Designing a nanobody against small archaeal modifier protein 2

The target was small archaeal modifier protein 2 from Pyrococcus furiosus: MKMIKVKVIGRNIEKEIEWREGMKVRDILRAVGFNTESAIAKVNGKVVLEDDEVKDGDFVEVIPVVSGG

The starting nanobody was: QVQLQESGGGLVQPGGSLRLSCAASGFSDDDHDDYWVRQAPEKGLEWVSVIEWYDGSIYYADSVKGRFTVSRDNAKNTLYLQMNSLKPEDAAQYYCAKDKYEDGILSALVRGQGTQVTVSS

Folding the sequences together gives this model.
């Protein structure tokens, strides 16, 4: 069983998502209610781009980006 | 009250250079990662660079390595992005961003209003 663990920073939401070959960071963002215009992601502690692939067993942190005013 | 203000954007020709600045105020400690992120029309946010607070390590997105240099002047609470050899694909709204903590726990990145970089064609 292939899974990715996803944590949404600041919202205390954690999910496990089934991993599939070719799955991208943008797919993870969508699955937790964000789009690529409102958050960035880290995979295993490293910042990543929306088109980067994720691997089986990765830990993904979704970090909302908010305006300061 | 935390505030970030980006400046230094403008119109340049391909191959040109710009230096962006990010003035920060209201941050009471220096354990924040410092980001530059950008957003092109109809595209998502793309991180460009990060300075990690722990050891000062600097990372760049592959698309800008060798062309962009980030630096920080702690005395002025100012983050800089020197952009050289600009390409049309670099055109975007550029934001600086810093970690936001609530009760000692990271809750989001806070960004300013941004500054527009346009590369002419």
């Amino acid at each position: 069983m292939k899974m990715i663990k996803v944590k949404v920073i600041g919202r205390n939401i954690e999910k496990e998502i089934e991993w599939r070959e070719g799955m991208k960071v943008r797919d993870i963002l969508r699955a937790v209610g964000f789009n690529t215009e409102s958050a960035i992601a880290k995979v295993n502690g490293k910042v990543v781009l929306e088109d980067d692939e994720v691997k089986d067993g990765d830990f993904v942190e979704v970090i909302p980006v908010v305006s300061g005013g | 009250q935390v505030q970030l203000q980006e400046s230094g954007g403008g119109l340049v020709q391909p191959g040109g250079s710009l230096r962006l600045s990010c003035a920060a105020s209201g941050f009471s400690d220096d354990d924040h990662d410092d980001y530059w992120v950008r957003q092109a029309p109809e595209k998502g946010l793309e991180w460009v660079s990060v300075i990690e607070w722990y050891d000062g390590s600097i990372y760049y997105a592959d698309s800008v390595k060798g062309r962009f240099t980030v630096s920080r002047d702690n005395a002025k609470n100012t983050l800089y992005l020197q952009m050289n050899s600009l390409k049309p694909e670099d055109a975007a709204q550029y934001y600086c961003a810093k970690d936001k903590y609530e009760d000692g726990i990271l809750s989001a990145l806070v960004r300013g209003q941004g500054t527009q970089v346009t590369v002419s064609s």

The site lay along the target's strands and neighbouring loops. Binder Leu109, in CDR3, and Arg111 made backbone hydrogen bonds along target Pro64 to Gly68, while binder Tyr35, Leu45 and Trp47 covered a surface including target Glu37, Ile40 and Val47. Numbering runs sequentially along each chain, and residues belong to the binder unless assigned to the target. All structures and outcomes here were predicted by computer, and none was measured experimentally.

Step 1 tried p.Ser28Thr + p.Tyr54Ser + p.Leu106Pro. Of the old residues, only Leu106 had a steady partner, target Ile9. In silico, the variant matched the starting design, which remained the current lead. Proline only grazed target Ile9 and Gly10, and Ala108 lost its packing, perhaps offset by Val110 meeting target Gly68.

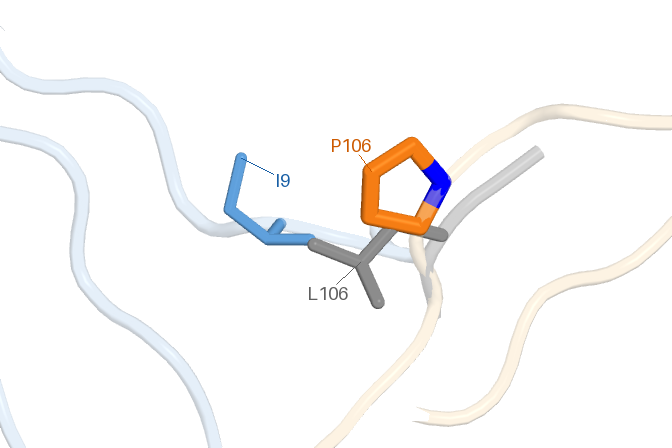
The p.Leu106Pro mutation beside target Ile9, with the old side chain gray, the new one orange and the target blue. In every panel, a dashed line is a polar contact in that particular model; the description keeps to bonds found in a majority of the models.

Step 2 combined p.His32Arg + p.Ser107Val + p.Ala108Gly. His32 had no steady contact, Ser107 brushed target Ile9, Gly10 and Pro64, and Ala108 rested on target Pro64 and Val66. The result was a tie. Val107 settled against target Gly10 while Gly108 lost alanine's packing, so the effects may have cancelled.

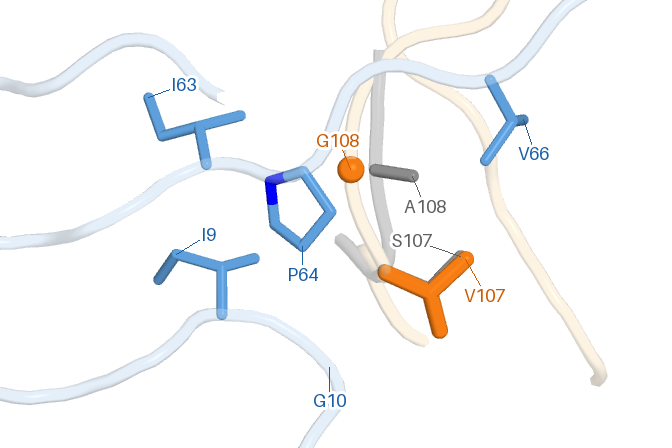
Mutations p.Ser107Val + p.Ala108Gly with target Ile9, Gly10, Ile63, Pro64 and Val66.

Step 3 made p.Ser107Val alone, at that loosely engaged serine. It outperformed the start in silico and became the current lead. Valine lay against target Gly10, although Leu45 and Ala108 lost some contacts. A small nonpolar branch probably suited the backbone that glycine leaves exposed.

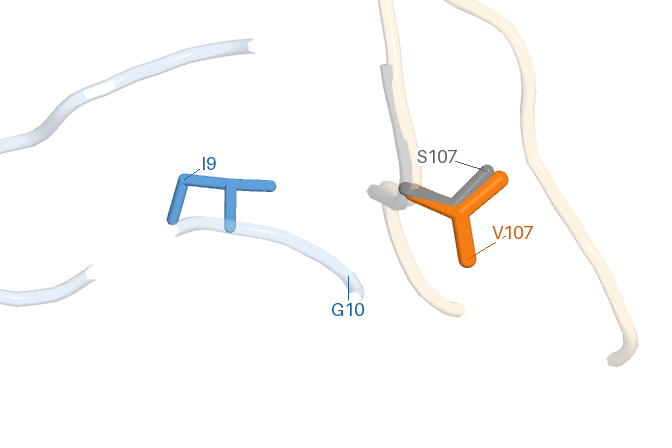
Mutation p.Ser107Val with target Ile9 and Gly10.

Step 4 applied p.Ser28Thr to a CDR1 residue without a steady partner. It underperformed the current lead. Threonine found no partner either. Elsewhere, Tyr35 left target Ile40 and Leu45 regained contacts, offering no clear explanation.

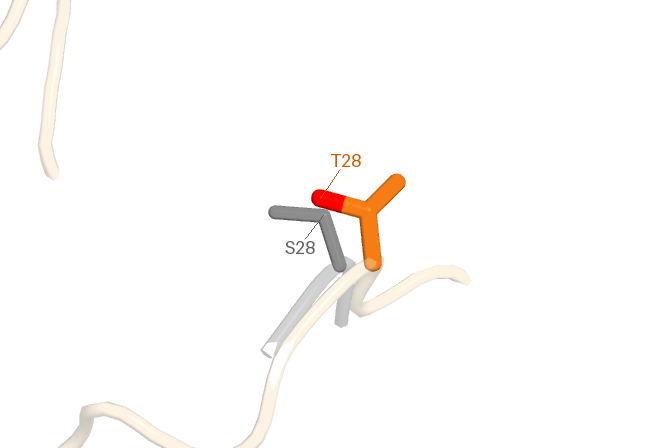
Mutation p.Ser28Thr, with no target residue nearby.

Step 5 introduced p.Tyr54Lys + p.Lys100Leu + p.Leu106Val, where only Leu106 had touched the target, at Ile9. The design underperformed by a wide margin. Valine kept that contact and the others stayed free. Arg111 slipped off target Ser67, but that hardly explained so large a drop.

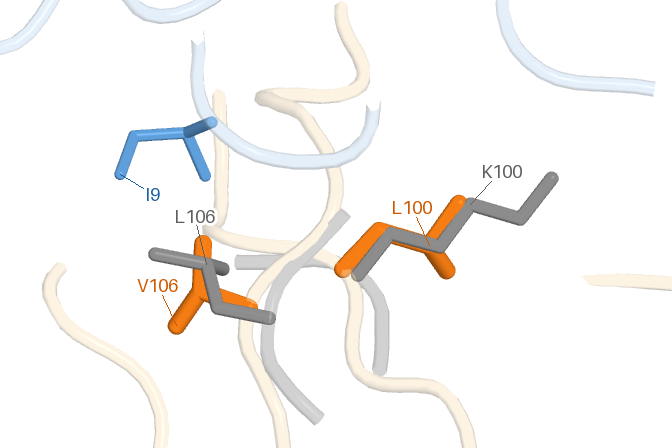
Mutations p.Lys100Leu + p.Leu106Val with target Ile9.

Step 6 tested p.Tyr35Phe + p.Leu106Trp + p.Val110Met. Tyr35 had leaned on target Ile40 and Leu106 on target Ile9, while Val110 skimmed target Val66 to Gly68. It underperformed badly. Trp106 added target Ile63 and a backbone hydrogen bond to target Gly10, and Met110 packed more closely. However, Phe35 loosened and Trp47 left target Leu49, losses that may have outweighed the gains.

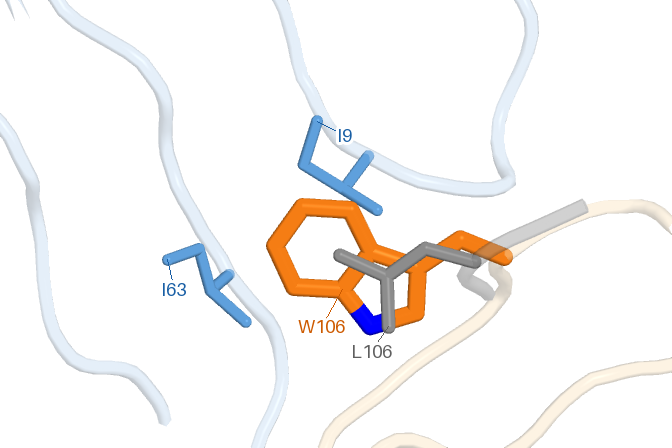
Mutation p.Leu106Trp with target Ile9 and Ile63.

Step 7, p.Ala108Tyr, replaced the alanine resting on target Val66. This single mutation underperformed heavily in silico. Tyrosine reached both Pro64 and Val66 of the target, so lost contact was not the explanation. Possibly the ring was hard to accommodate beside the paired backbones.

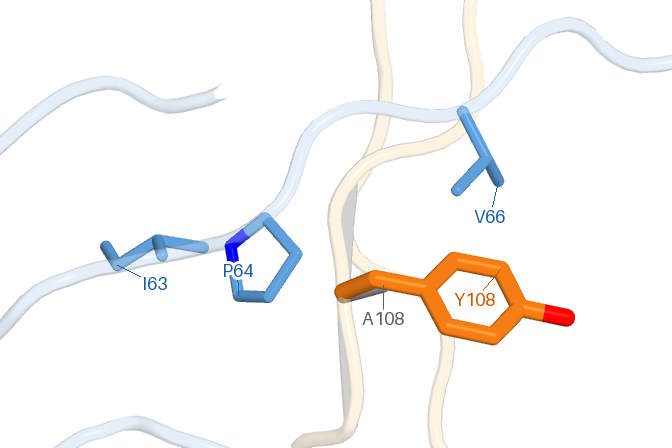
Mutation p.Ala108Tyr with target Ile63, Pro64 and Val66.

Step 8 brought p.Ser28Thr + p.Glu52Tyr + p.Glu102Arg to positions lacking steady contacts. It greatly underperformed the current lead. Tyr52 lay on target Lys46 and Val47, hydrogen bonding to the latter's backbone, but Val107 came off target Gly10, which may have contributed.

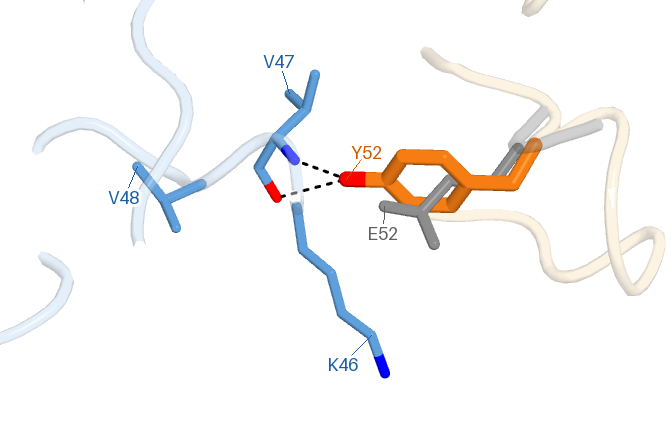
Mutation p.Glu52Tyr with target Lys46, Val47 and Val48, the old binder overlaid on the new pose.

Step 9 made p.Val107Leu + p.Ala108Glu + p.Leu109Met. Val107 had covered target Gly10, Ala108 target Val66, and Leu109 target Ile40, Ile63 and Val65. The variant underperformed sharply. Met109 preserved leucine's contacts and Glu108 formed a salt bridge with target Arg11, but Leu107 made only glancing contact and Tyr35 lost target Ile40. Longer side chains may have fitted this stretch poorly.

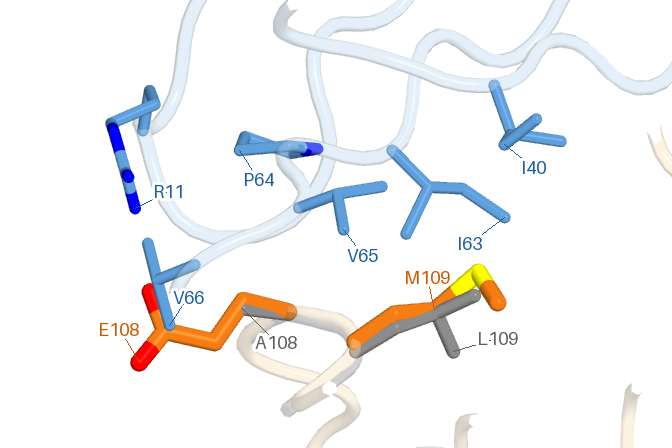
Mutations p.Ala108Glu + p.Leu109Met with target Arg11, Ile40 and Ile63 through Val66.

Step 10 tried p.Asp33Glu + p.Tyr35Trp + p.Leu106Gln + p.Ala108Tyr. The old residues had met target Lys42 (faintly), Ile40, Ile9 and Val66, respectively. It underperformed severely. The binder could not be placed reliably, so no new contacts could be read, though Tyr108 had already been costly alone.

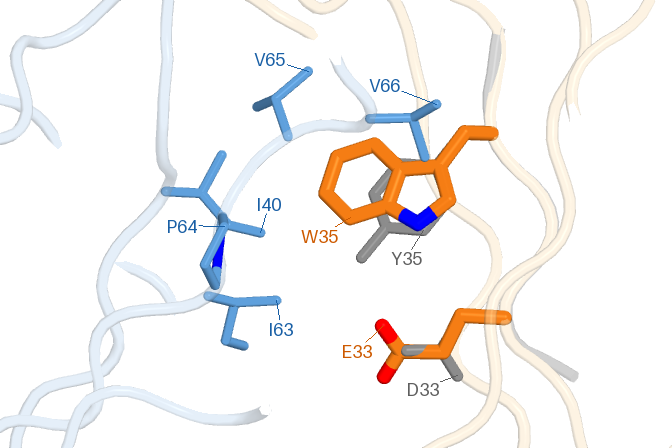
Mutations p.Asp33Glu + p.Tyr35Trp with target Ile40 and Ile63 through Val66, the old binder overlaid on the new pose.

Step 11 combined p.Asp29Ser + p.Glu52Tyr + p.Glu102Arg, none at a steady contact. In silico, it underperformed. Tyr52 merely brushed the target around Val47, and Arg111 lost target Ser67. The pair shared with step 8 was a suspect, though neither mutation was isolated.

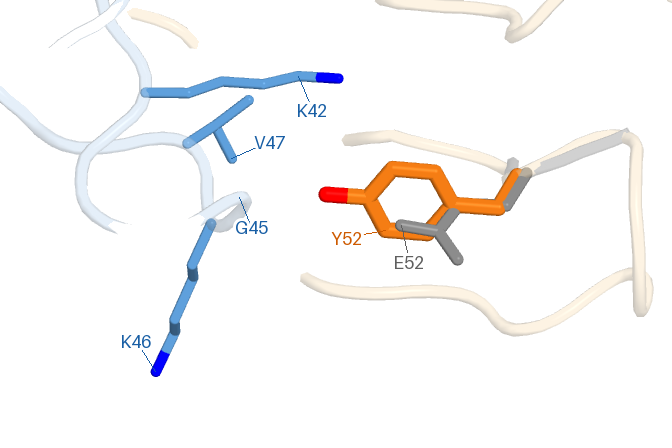
Mutation p.Glu52Tyr with target Lys42, Gly45, Lys46 and Val47.

Step 12 tested p.Glu52Tyr + p.Glu102Asp + p.Leu106Tyr. Neither glutamate had a partner, and Leu106 sat on target Ile9. The design slightly outperformed the current lead and replaced it. Tyr52 hydrogen bonded to the backbone of target Val47, Tyr106 kept target Ile9, and Tyr35 gained a hydrogen bond to target Lys42. Those bonds may have helped, as may keeping position 102 acidic.

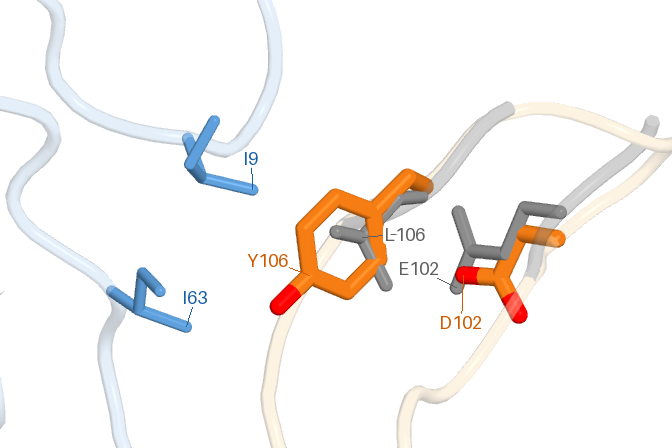
Mutations p.Glu102Asp + p.Leu106Tyr with target Ile9 and Ile63.

Step 13 introduced p.Ser28Thr + p.Asp30Asn + p.Asp99Thr + p.Asp103Gly, all at residues without lasting contacts. It underperformed. The replacements stayed unengaged, but Asp33 and Tyr35 lost their bonds to target Lys42, suggesting an indirect effect.

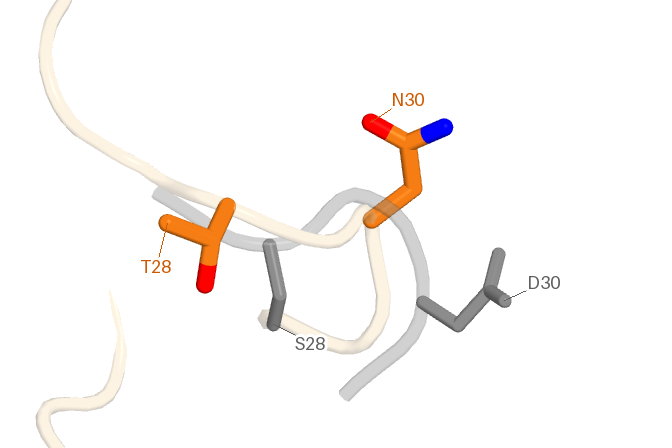
Mutations p.Ser28Thr + p.Asp30Asn, the old binder overlaid on the new pose, with no target residue nearby.

Step 14, p.Asp30Asn + p.Tyr54Lys + p.Asp103Gly, also changed residues with no steady partner. It ran level with the current lead and was not kept. The new residues made no contacts, and the loosening of Tyr35 and Trp47 from target Val47 and Val48 seemed tolerated.

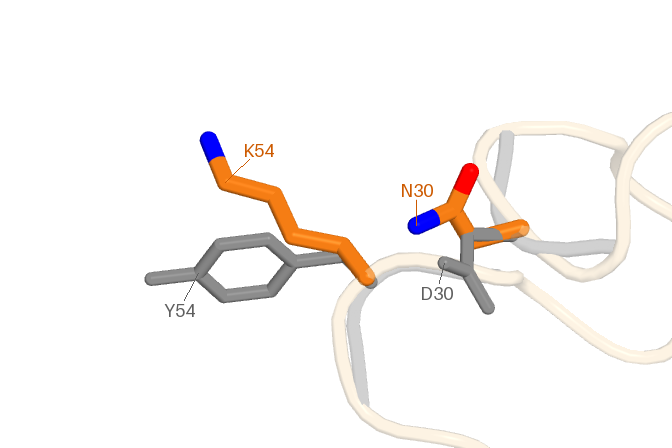
Mutations p.Asp30Asn + p.Tyr54Lys, with no target residue nearby.

Step 15 made p.Asp30Asn + p.Tyr106Leu + p.Ala108Gly. Asp30 had been free, Tyr106 on target Ile9, and Ala108 on target Pro64 and Val66. It underperformed by a large margin. Leu106 held target Ile9, but Gly108 scarcely reached the target. Losing the methyl group may have cost both packing and backbone rigidity.

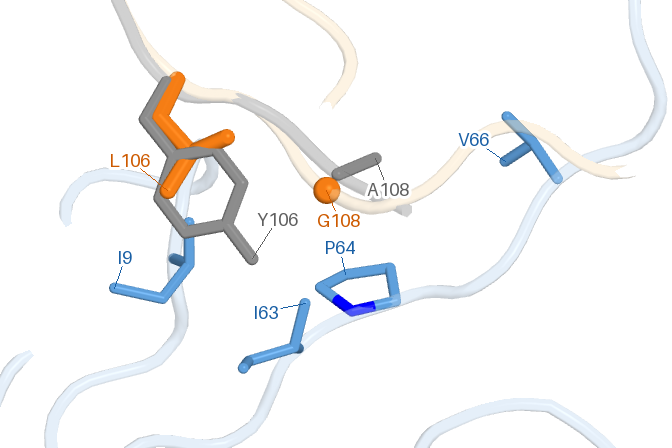
Mutations p.Tyr106Leu + p.Ala108Gly with target Ile9, Ile63, Pro64 and Val66.

Step 16 applied p.His32Tyr + p.Tyr54Lys + p.Lys100Leu + p.Asp103Gly to residues lacking steady contacts. It narrowly outperformed the current lead in silico and was carried forward. The only new contact was Leu100 grazing target Val66, too little to explain the gain.

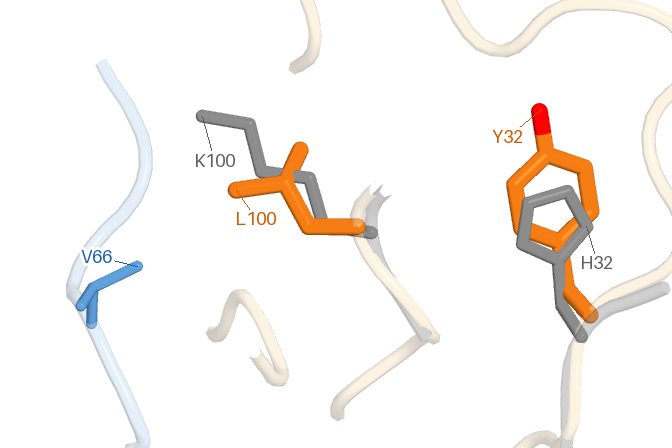
Mutations p.His32Tyr + p.Lys100Leu with target Val66.

Step 17 tried p.Ser28Thr + p.Asp31Lys + p.Asp99Thr, again at unengaged positions. Outperforming by a small margin, it became the current lead. No new contacts appeared, while Asp33 lost its salt bridge to target Lys42 and Tyr52 its hydrogen bond to target Val47. The contacts left this gain unexplained.

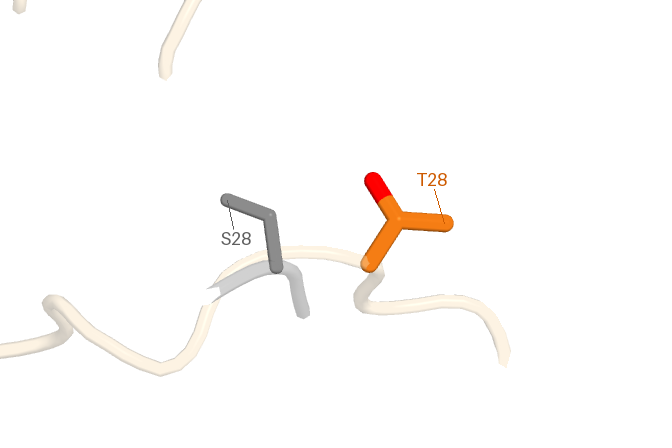
Mutation p.Ser28Thr, with no target residue close enough to draw.

Step 18, p.Ile105Glu, changed a CDR3 residue with no steady partner. Performance was essentially unchanged, and the current lead stayed. Glutamate made no contact either, which probably let the position tolerate a charge.

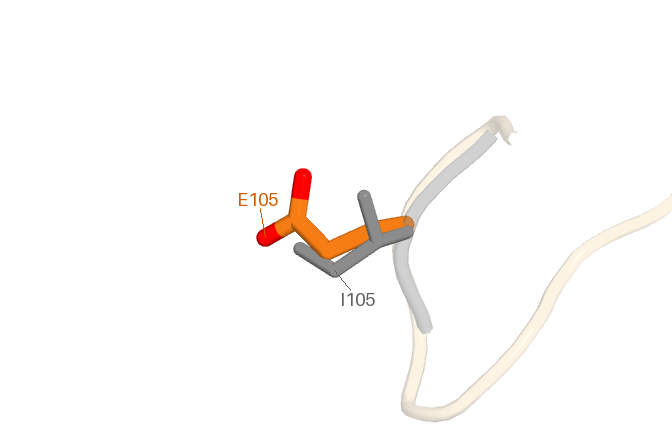
Mutation p.Ile105Glu, with no target residue nearby.

Step 19 combined p.Tyr101Met + p.Tyr106Leu + p.Ala108Gly. Tyr101 had been unengaged, while Tyr106 touched target Ile9 and Ala108 target Pro64 and Val66. The variant strongly underperformed in silico. Met101 stayed free and Leu106 kept its partner, but Gly108 lost its packing and Val110 left target Val66. The echo of step 15 suggested that the shared pair was responsible.

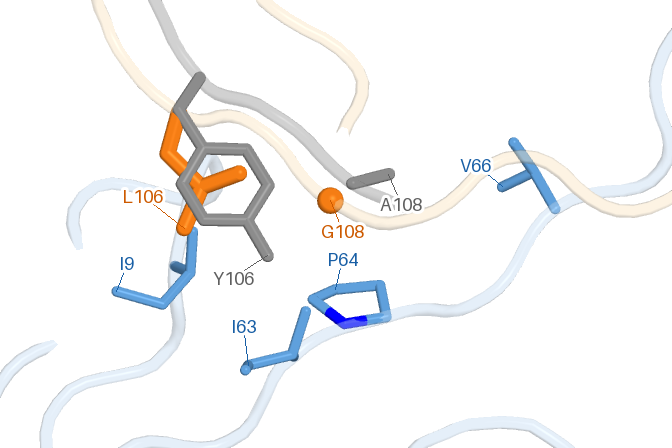
Mutations p.Tyr106Leu + p.Ala108Gly beside target Ile9, Ile63, Pro64 and Val66.

The best design overall came from step 17 and carried the mutations of steps 3, 12, 16 and 17. It far outperformed the start in silico, with moderate confidence in its predicted interface. Its sequence was: QVQLQESGGGLVQPGGSLRLSCAASGFTDDKYDDYWVRQAPEKGLEWVSVIYWKDGSIYYADSVKGRFTVSRDNAKNTLYLQMNSLKPEDAAQYYCAKTLYDGGIYVALVRGQGTQVTVSS

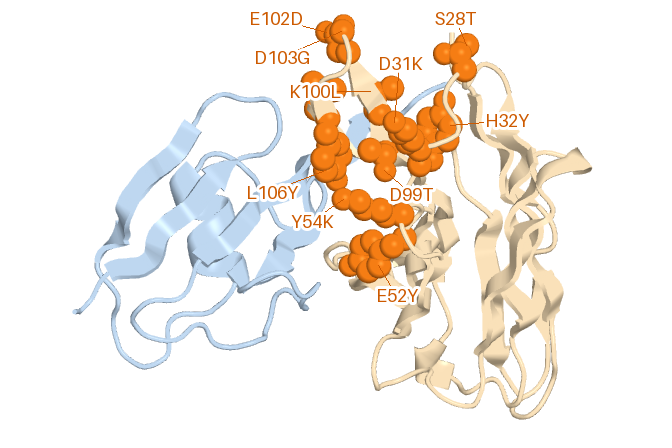
The final complex, with the target pale blue, the binder pale orange and side chains differing from the start as orange spheres.

The predictions favored a binder that paired its backbone with target Pro64, Val66 and Gly68 through Leu109 and Arg111, with a nonpolar side chain at 109 over target Ile40, Ile63 and Val65. Beside these, they favored valine at 107 against target Gly10, the only gain isolated to one mutation, along with a small alanine at 108 and a sizeable residue such as tyrosine at 106 over target Ile9. Aromatic Tyr35 and Trp47 covered target Ile40 and Val47 to Leu49, with Leu45 alongside, although positions 45 and 47 were never varied.

The predictions disfavored tyrosine at 108 and, within combinations, glycine or glutamate there, replacement of Tyr35, and arginine at 102. Added contacts alone did not ensure a gain, and changes away from the interface gave mixed results, so the favored course was to preserve the backbone pairing and the compact nonpolar packing around it.